# Designing a minibinder against a DUF2442 domain-containing protein

Target sequence: MTSKKIIERLQKQNWFVKCETEHEVALVLNACVDAKISWSHGASASCLPDLLLLKKPLFIEQNTEHGCGLRWDDLEPFRIGKNCEDITDWFFEELRNE

Starting minibinder: MSTLEQLKEFAKEDPEFKELLKRLARAFGTKQYFKVREEYIKLVNKMAKEDPEFRKLKKLFLKEAKAGKDSKEFHEEHEEFMKKVLGQ

The two are predicted to dock like this:
């Protein structure tokens, strides 16, 4: 179960996580399920439509400029937006401490 | 034929892949999805190493996913695919 500290940060929105592995993608999206955060079109975070393996690094974000839902991309440039905090190191460190 | 339909055609000829794809489809939308996905990805990687036709399908799928990733249509296509895998 994802800690309240992580859930609260994810629910404040405007973050991204850089995922280097499929395991890291799973950790982020599993935490989003616990935080009740869905893809921008309403599907649960556990409805990941990557049947054949997306390239890494993969960026998962929640950005209020784009409708408040989850999005993913393998291109870093959309992270330059003013609204998103890079929480990568914090997120994985917090998971290890929980 | 779409990449998703091609994937289903591979499943018809490979019982191990068919069964794992069904397990993945059952777990789709639940937290168990990521556990099943870990097994699924191992099989996909093995198939891509062993079968040039499957490797080509994987590359094409990745191109399509990147092009459509933020679209409602892309996500709906995958949801419908999972339902078809389960016979719905």
């Amino acid at each position: 179960m994802t800690s309240k500290k992580i859930i609260e940060r994810l629910q404040k929105q405007n973050w991204f996580v850089k995922c280097e592995t499929e395991h890291e993608v799973a950790l982020v999206l599993n935490a989003c399920v616990d935080a009740k955060i869905s893809w921008s079109h309403g599907a649960s975070a556990s409805c990941l439509p990557d049947l054949l393996l997306l390239k890494k690094p993969l960026f998962i974000e929640q950005n209020t400029e784009h409708g408040c839902g989850l999005r993913w991309d393998d291109l870093e440039p959309f992270r330059i937006g003013k609204n998103c905090e890079d929480i990568t190191d914090w997120f994985f460190e917090e998971l290890r401490n929980e | 034929m779409s990449t998703l339909e091609q994937l289903k055609e591979f499943a018809k000829e490979d019982p191990e892949f068919k069964e794992l794809l069904k397990r993945l489809a059952r777990a789709f939308g639940t937290k168990q999805y990521f556990k099943v996905r870990e097994e699924y990805i191992k099989l996909v990687n093995k198939m891509a190493k062993e079968d040039p036709e499957f490797r080509k399908l994987k590359k094409l799928f990745l191109k399509e996913a990147k092009a459509g990733k933020d679209s409602k249509e892309f996500h709906e296509e995958h949801e419908e695919f999972m339902k078809k895998v389960l016979g719905q």

All structures and binding outcomes here came from computational prediction, and none was measured experimentally.

## 1. Binder Lys31 and Phe34

The first round changed lysine 31 to asparagine and phenylalanine 34 to methionine, both in helix 3. Lys31 had formed a salt bridge with the target's Asp34 and touched its Asn30 and Val33, while Phe34 lay against its Ala26, Leu29, Asn30 and Ser46.

Predicted affinity was far lower, and no reliable pose emerged. Losing the charge pair, the rigid ring or both may have loosened this end of the interface.

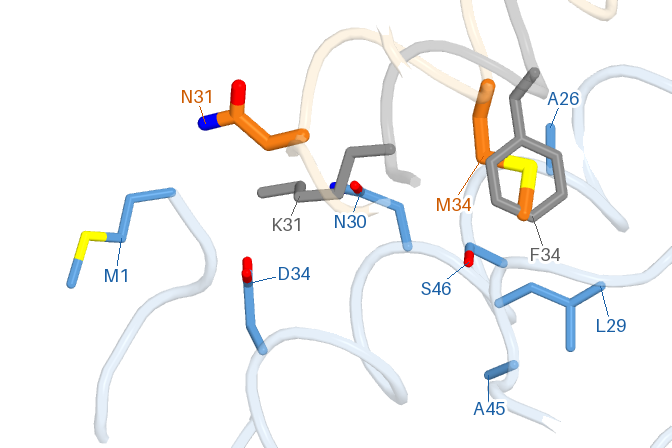
Phenylalanine 34 to methionine and lysine 31 to asparagine near the target's Leu29, Asn30 and Asp34, with old side chains gray, new ones orange and target residues blue. Throughout, dashed lines are the polar contacts of just the one model drawn; the text counts only contacts that most of the models share.

## 2. Binder Lys58 and Lys72

Lysine 58 to proline in helix 4 was paired with lysine 72 to arginine in helix 5. The lysines had rested on the target's Leu52 and Leu53, and on its His41, respectively.

The variant was predicted to bind much more weakly and could not be placed with confidence. Proline was the likelier cause, since it lacks the amide hydrogen that a helix needs.

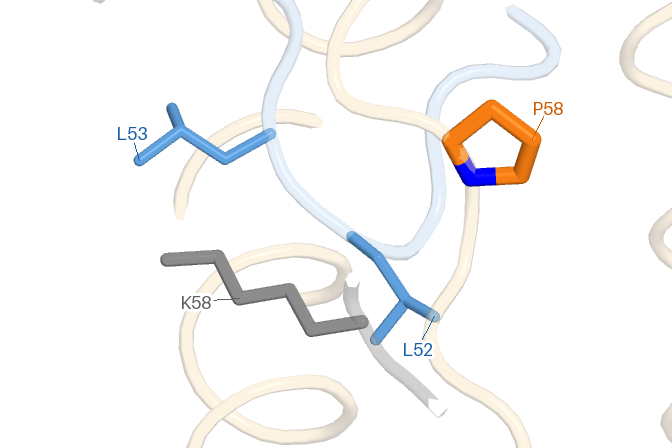
Lysine 58 to proline, overlaid on the earlier pose beside the target's Leu52 and Leu53.

## 3. Binder Lys8, Asp70 and His78

This round combined lysine 8 to leucine, aspartate 70 to histidine and histidine 78 to valine. Lys8, in helix 1, had no lasting target contact. The loop residue Asp70 had paired with the target's Arg71, and His78, in helix 5, had touched its Pro49 and Leu51 and hydrogen-bonded to the Pro49 backbone.

The design was predicted to bind better and became the current lead. Leu8 made no steady contact either. His70 both packed against and hydrogen-bonded to Arg71, and Val78 kept the nonpolar contacts without the hydrogen bond. The binder's Lys69 and Glu79 gained hydrogen bonds to the target's Trp72 and His41. A closer fit along this edge may have helped, though no single change could be credited.

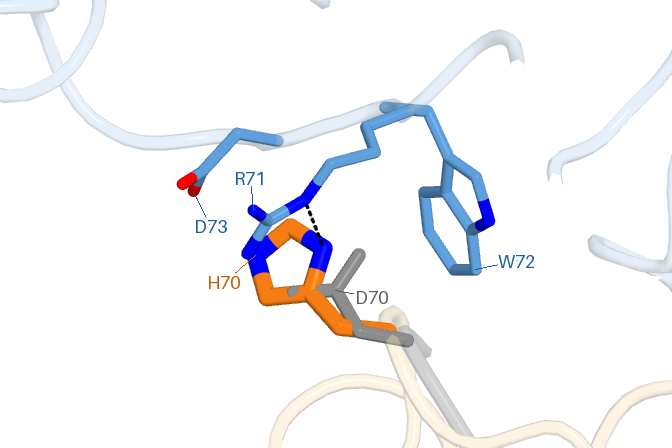
Aspartate 70 to histidine beside the target's Arg71, Trp72 and Asp73.

## 4. Binder Phe28 and Phe61

The changes were phenylalanine 28 to leucine, in a loop touching the target's Cys47, and phenylalanine 61 to methionine, in helix 4 against its Leu51 and Leu52.

The pair was predicted to be harmful. Both replacements kept their partners, although the binder's Lys69 lost its hydrogen bond to the target's Trp72. The contacts did not clearly explain the result.

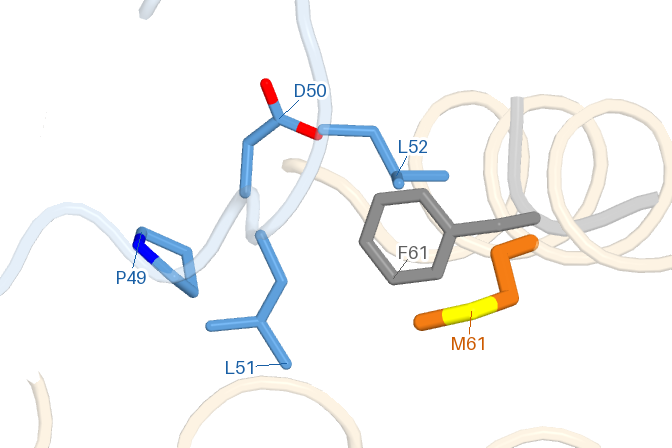
Phenylalanine 61 to methionine beside the target's Pro49 to Leu52.

## 5. Binder Glu38, Phe61 and Phe74

Glutamate 38 to leucine came with phenylalanine 61 to arginine and phenylalanine 74 to histidine. Glu38, in helix 3, had only grazed the target's His23. Phe61 had covered its Leu51 and Leu52, and Phe74, in helix 5, its Pro49.

Predicted affinity was lower. Leu38 met the target's Glu22, Arg61 kept only Leu52, and His74 stayed on Pro49, while the binder's Lys31 and Lys69 lost contacts. A more polar ring may have suited the proline less, but the changes could not be separated.

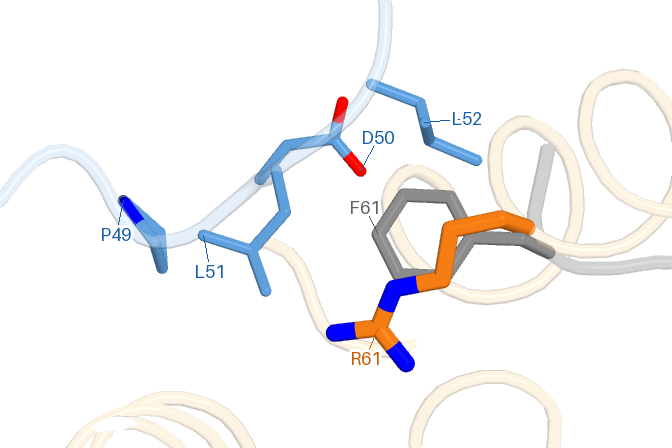
Phenylalanine 61 to arginine near the target's Leu51 and Leu52.

## 6. Binder Phe34 and Val78

Next came phenylalanine 34 to tyrosine and valine 78 to aspartate. Phe34 had sat among the target's Ala26, Leu29, Asn30, Ser46 and Leu48, and Val78 on its Pro49 and Leu51.

This variant was predicted to bind far worse. Tyr34 hydrogen-bonded to the backbone of the target's Ala45 and Leu48 but left Asn30, and Asp78 lost Leu51. A carboxylate against a nonpolar patch was probably costly, and the added hydroxyl may have displaced the ring.

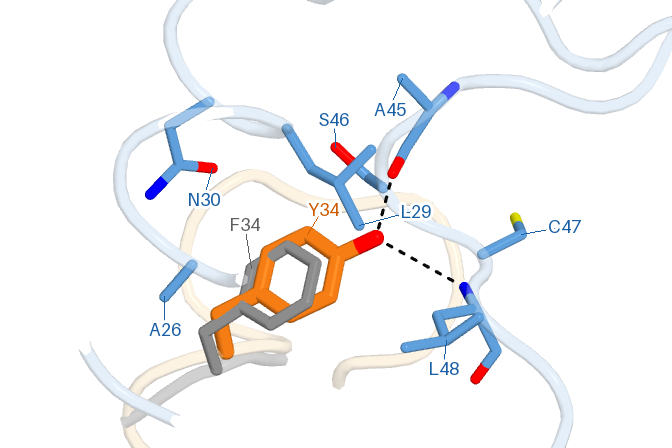
Phenylalanine 34 to tyrosine among the target's Ala26, Leu29, Ala45 and Leu48.

## 7. Binder Phe61 and Lys66

Helix 4 received phenylalanine 61 to arginine and lysine 66 to glutamate. Phe61 had contacted the target's Leu51 and Leu52, and Lys66 had made a salt bridge with its Asp74.

Predicted affinity was higher, making this the current lead. Arg61 touched just Leu52 and Glu66 sat near the like-charged Asp74, so the local contacts did not explain the gain. A small repositioning may have, as the binder's Lys58 gained a hydrogen bond to the target's Leu53 backbone and its Phe74 reached the target's Trp72. Arg61 had also appeared in round 5, so its accompanying changes evidently mattered.

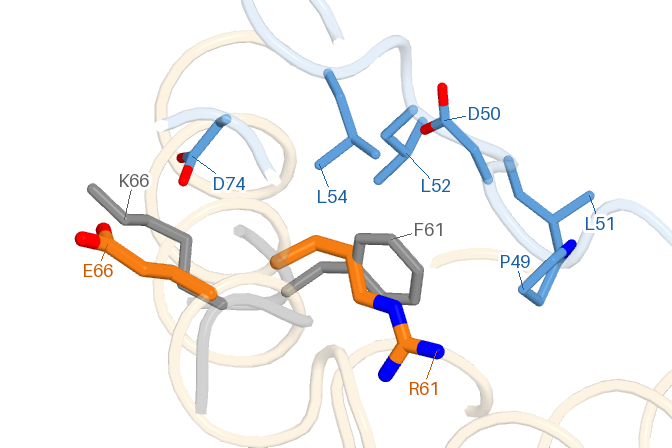
Phenylalanine 61 to arginine and lysine 66 to glutamate, with the target's Leu51, Leu52 and Asp74.

## 8. Binder Phe34, Lys69 and Phe74

The round tested phenylalanine 34 to lysine, lysine 69 to alanine and phenylalanine 74 to arginine. Phe34 had occupied the patch around the target's Ala26 and Leu29. Lys69 had hydrogen-bonded to its Trp72 and paired with its Asp73, and Phe74 had touched its Pro49 and Trp72.

Together these were predicted to be very harmful, leaving the pose uncertain. Putting charges on nonpolar surfaces while deleting a salt bridge likely disturbed both ends of the interface.

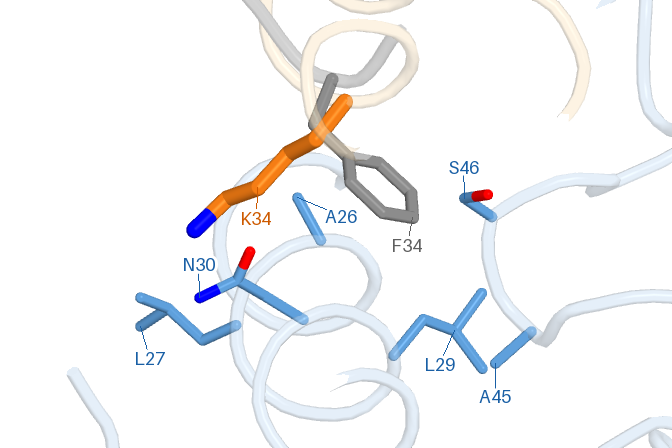
Phenylalanine 34 to lysine, superimposed on the earlier pose near the target's Ala26, Leu29 and Asn30.

## 9. Binder Lys58, Phe74 and His75

Lysine 58 to isoleucine joined phenylalanine 74 to arginine and histidine 75 to leucine. Lys58 had hydrogen-bonded to the backbone of the target's Leu52 and Leu53. In helix 5, Phe74 had lain on its Pro49 and Trp72, and His75 on its Trp39, His41 and Pro49.

The design was predicted to bind much worse. Ile58 merely packed against Leu52, and Leu75 made only glancing contacts. Arg74 left Trp72 and paired with the target's Asp50, which lost its salt bridge to the binder's Arg37. The arginines may have competed for that charge.

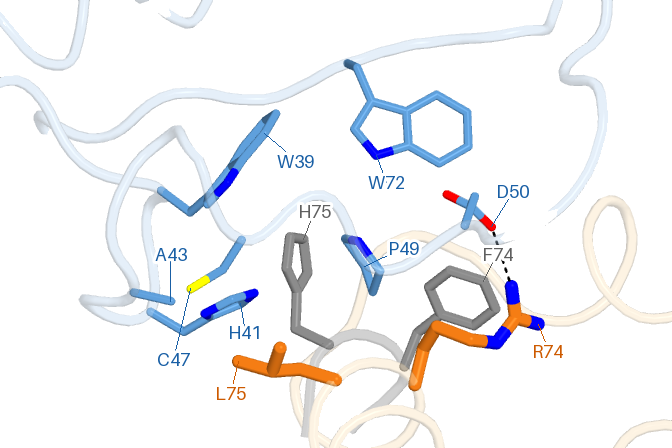
Histidine 75 to leucine and phenylalanine 74 to arginine, with the target's Trp39, His41, Pro49 and Asp50.

## 10. Binder Leu24, Gly29 and Val44

The changes were leucine 24 to phenylalanine, glycine 29 to alanine and valine 44 to isoleucine. Leu24, in helix 2, had brushed the target's Leu51. Gly29, in a loop, had hydrogen-bonded through its backbone to the target's Ser46, and Val44, in helix 3, had touched its Leu53.

Predicted affinity fell sharply, with no dependable pose. Each replacement was larger, so crowding was plausible, and the loop may have needed a shape that glycine adopts most easily.

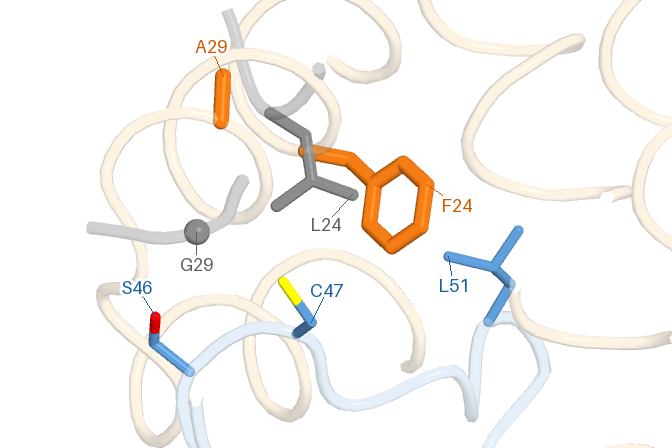
Glycine 29 to alanine and leucine 24 to phenylalanine, placed on the earlier pose with the target's Ser46, Cys47 and Leu51.

## 11. Binder His70, His75 and Glu79

This round made histidine 70 to phenylalanine, histidine 75 to asparagine and glutamate 79 to phenylalanine. His70 had hydrogen-bonded to the target's Arg71 and Trp72 backbone, His75 had touched its Trp39, His41 and Pro49, and Glu79 had hydrogen-bonded to its His41.

The variant was predicted to bind far more weakly. Phe70 packed on the target's Arg71 and Asp73, Phe79 on its Ala43 and Cys47, and Asn75 on His41 alone. The new packing apparently did not repay the lost hydrogen bonds and histidine contacts.

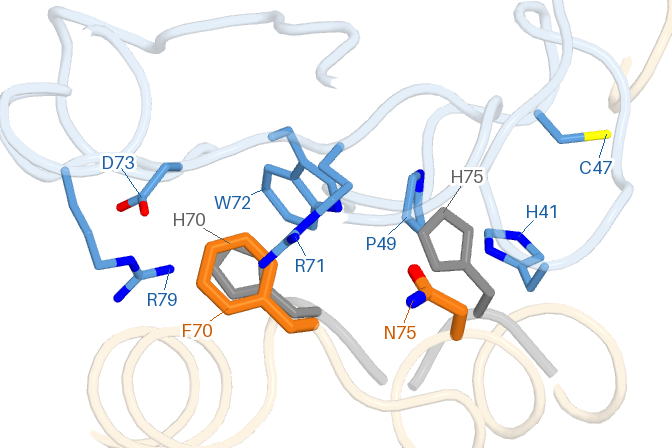
Histidine 70 to phenylalanine and histidine 75 to asparagine, with the target's His41, Pro49, Arg71 and Asp73.

## 12. Binder Leu24 and Glu66

Leucine 24 to glutamate was combined with glutamate 66 to arginine. Leu24 had lightly touched the target's Leu51, and Glu66 had been close to its Asp74.

Predicted affinity was much lower. Arg66 restored a salt bridge with Asp74 but approached the target's positive Lys55, and the binder's Tyr33 and Lys58 each lost a hydrogen bond. Glu24 still scarcely reached Leu51, though its charge may have upset the binder's own packing.

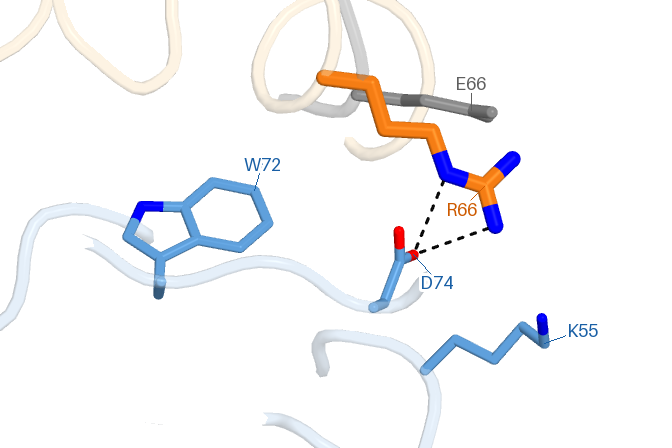
Glutamate 66 to arginine near the target's Lys55 and Asp74.

## 13. Binder Tyr40, Leu62 and His70

The round brought together tyrosine 40 to isoleucine, leucine 62 to phenylalanine and histidine 70 to phenylalanine. Tyr40, in helix 3, had packed on the target's Leu51 and hydrogen-bonded to its backbone. Leu62, in helix 4, had touched the target's Leu54, and His70 had hydrogen-bonded to its Arg71 and Trp72.

The set was predicted to be strongly harmful. Ile40 had no steady contact, Phe62 stayed on Leu54, and Phe70 kept its neighbors without hydrogen bonds. Isoleucine was probably too short, and neither it nor phenylalanine offered a polar group.

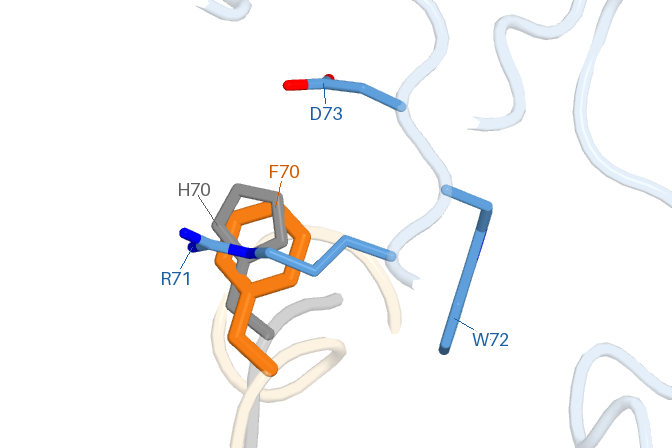
Histidine 70 to phenylalanine against the target's Arg71, Trp72 and Asp73.

## 14. Binder Leu62 and His70

Leucine 62 to aspartate accompanied histidine 70 to glutamate. Leu62 had rested on the target's Leu54, and His70 had packed on its Arg71 and hydrogen-bonded to that residue and Trp72.

The design was predicted to bind far worse. Glu70 formed a salt bridge with Arg71 but lost Trp72. Asp62 touched the target's Leu53 and came near its Asp50. Repulsion within a leucine-rich region may have outweighed the new charge pair.

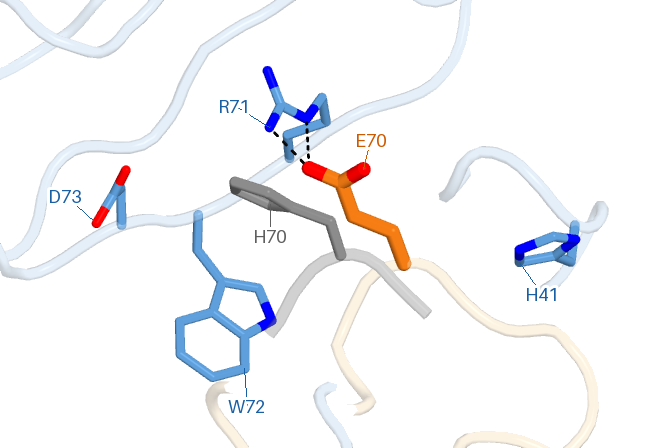
Histidine 70 to glutamate beside the target's Arg71 and Trp72.

## 15. Binder Leu4 and Ile41

The changes were leucine 4 to tryptophan in helix 1 and isoleucine 41 to arginine in helix 3. Leu4 had skimmed the target's Leu51, and Ile41 had packed against its Glu22 and Leu53.

Predicted affinity dropped steeply. Trp4 found no stable partner, and Arg41 paired with Glu22 but left Leu53. The binder's Tyr40, Val44 and Phe54 also lost interactions with the target's leucine loop, suggesting that nonpolar packing mattered more here than a salt bridge.

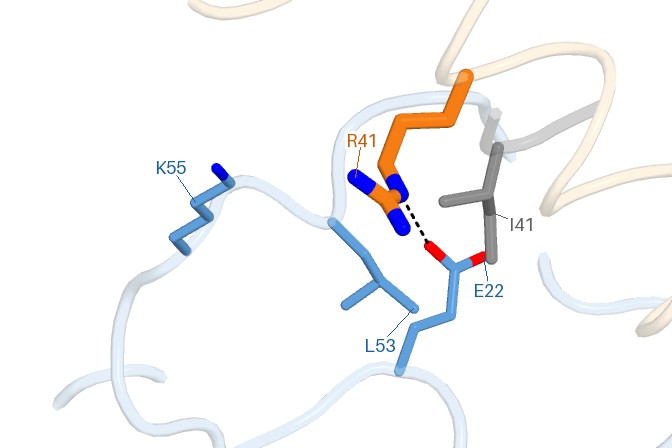
Isoleucine 41 to arginine, with the target's Glu22, Leu53 and Lys55.

## 16. Binder Asn45 and Lys84

Asparagine 45 to arginine in helix 3 was paired with lysine 84 to glutamate in helix 5. Asn45 had only just reached the target's Leu53, and Lys84 had no persistent contact.

The variant was predicted to bind more tightly and became the current lead. Arg45 lay near the target's like-charged Lys56 and Glu84 stayed off the interface, so direct contacts gave no explanation. The binder's Ile41 and Val44 moved from the target's Leu53 to its Leu54, perhaps reflecting a better-seated loop.

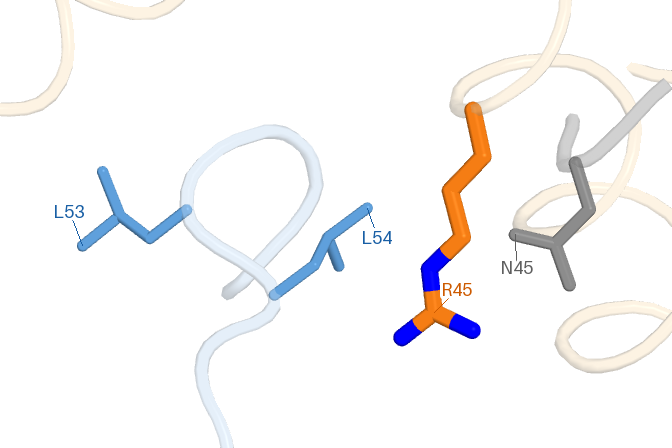
Asparagine 45 to arginine near the target's Leu53 and Leu54.

## 17. Binder Tyr40 and Phe81

This round tried tyrosine 40 to isoleucine with phenylalanine 81 to methionine in helix 5. Both rings had pressed on the target's Leu51, and Tyr40 had also hydrogen-bonded to its backbone.

Predicted affinity was far lower, and the complex could not be modeled confidently. Together with round 13, this suggested that Leu51 needed the tyrosine, although that change was never tested alone.

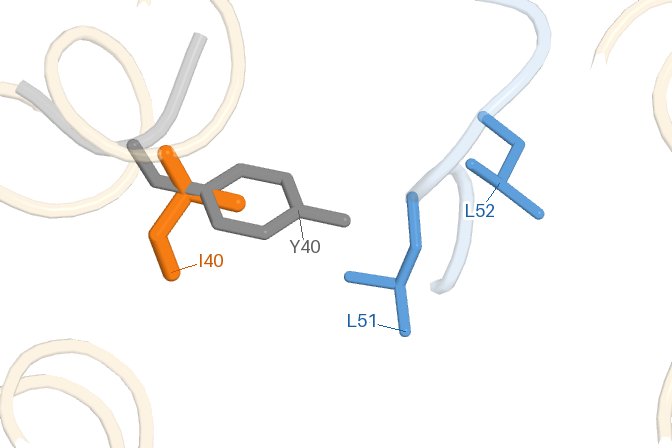
Tyrosine 40 to isoleucine, overlaid on the earlier pose beside the target's Leu51 and Leu52.

## 18. Binder Leu24 and Lys31

Leucine 24 to phenylalanine came with lysine 31 to arginine. Leu24 had grazed the target's Leu51, while Lys31 had touched its Asn30 and Val33 and paired with its Asp34.

The pair was predicted to be very harmful. Arg31 kept the salt bridge but lost the packing, and Phe24 still hardly met Leu51. The binder's Ile41 and Val44 left the target's Leu54. As in round 10, a bulkier residue 24 may have strained the binder's fold.

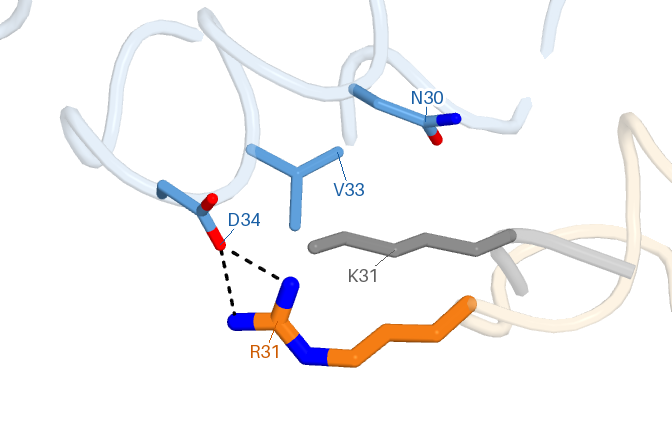
Lysine 31 to arginine beside the target's Asn30, Val33 and Asp34.

## 19. Binder His75 and Glu79

Helix 5 received histidine 75 to leucine and glutamate 79 to lysine. His75 had touched the target's Trp39, His41 and Pro49, and Glu79 had hydrogen-bonded to its His41.

The design was predicted to bind worse. Leu75 lost Trp39 and Lys79 made no lasting contact, which probably loosened the fit around His41.

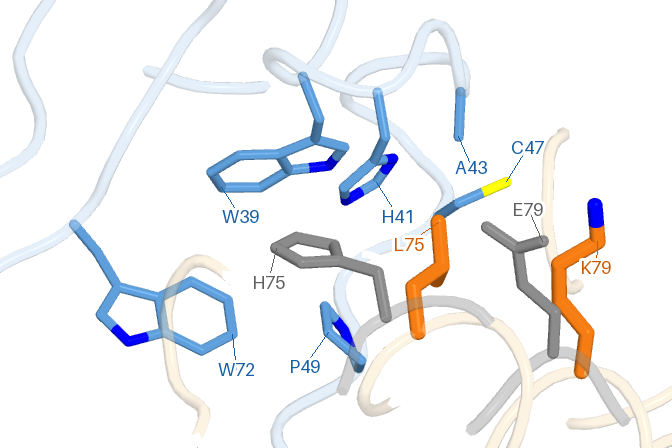
Histidine 75 to leucine and glutamate 79 to lysine, with the target's Trp39, His41 and Pro49.

## The final design

The best design came from round 16 and carried Leu8, His70 and Val78 from round 3, Arg61 and Glu66 from round 7, and Arg45 and Glu84. It was predicted to bind far better than the start, with a confidently modeled interface.

Final sequence: MSTLEQLLEFAKEDPEFKELLKRLARAFGTKQYFKVREEYIKLVRKMAKEDPEFRKLKKLRLKEAEAGKHSKEFHEEVEEFMKEVLGQ

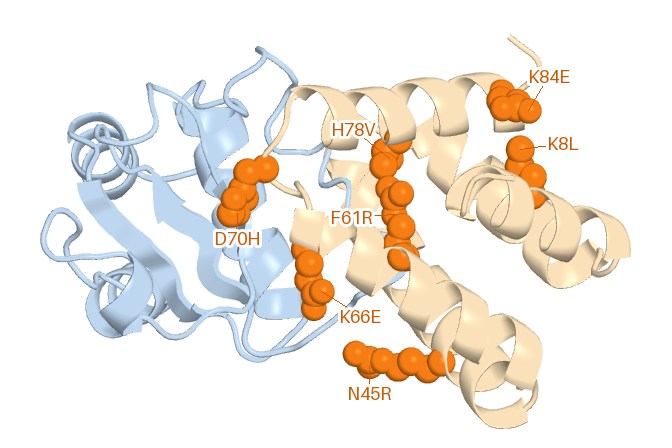
The final complex, with the target pale blue, the binder pale orange and side chains that differ from the start as orange spheres.

## What the predictions favored

Changes always came in groups, so preferences at single positions remained inferences. The predictions favored enclosing the target's loop from Pro49 to Leu54 with largely nonpolar side chains: the binder's Tyr40, Val78, Phe81 and Met82 around Leu51, with Ile41, Val44, Phe54, Leu62 and Phe74 alongside. The binder's Tyr33, Arg37, Tyr40 and Lys58 added hydrogen bonds to the target's backbone, and Arg37 paired with its Glu22 and Asp50.

At one end, the favored binder residues were Phe34 against the target's Ala26 and Leu29, Lys31 beside its Asp34, and Gly29 at its Ser46. At the other, they were Lys69 by the target's Asp73, a ring able to hydrogen-bond (His70) at its Arg71 and Trp72, and His75 and Glu79 around its His41.

The predictions disfavored designs with charges at binder positions 24, 34, 41, 62, 74 or 78, proline in helix 4, extra bulk at 24, or no hydrogen bonding at 40 or 70. Salt bridges alone were a poor guide, since several variants gained one and were still predicted to bind much worse.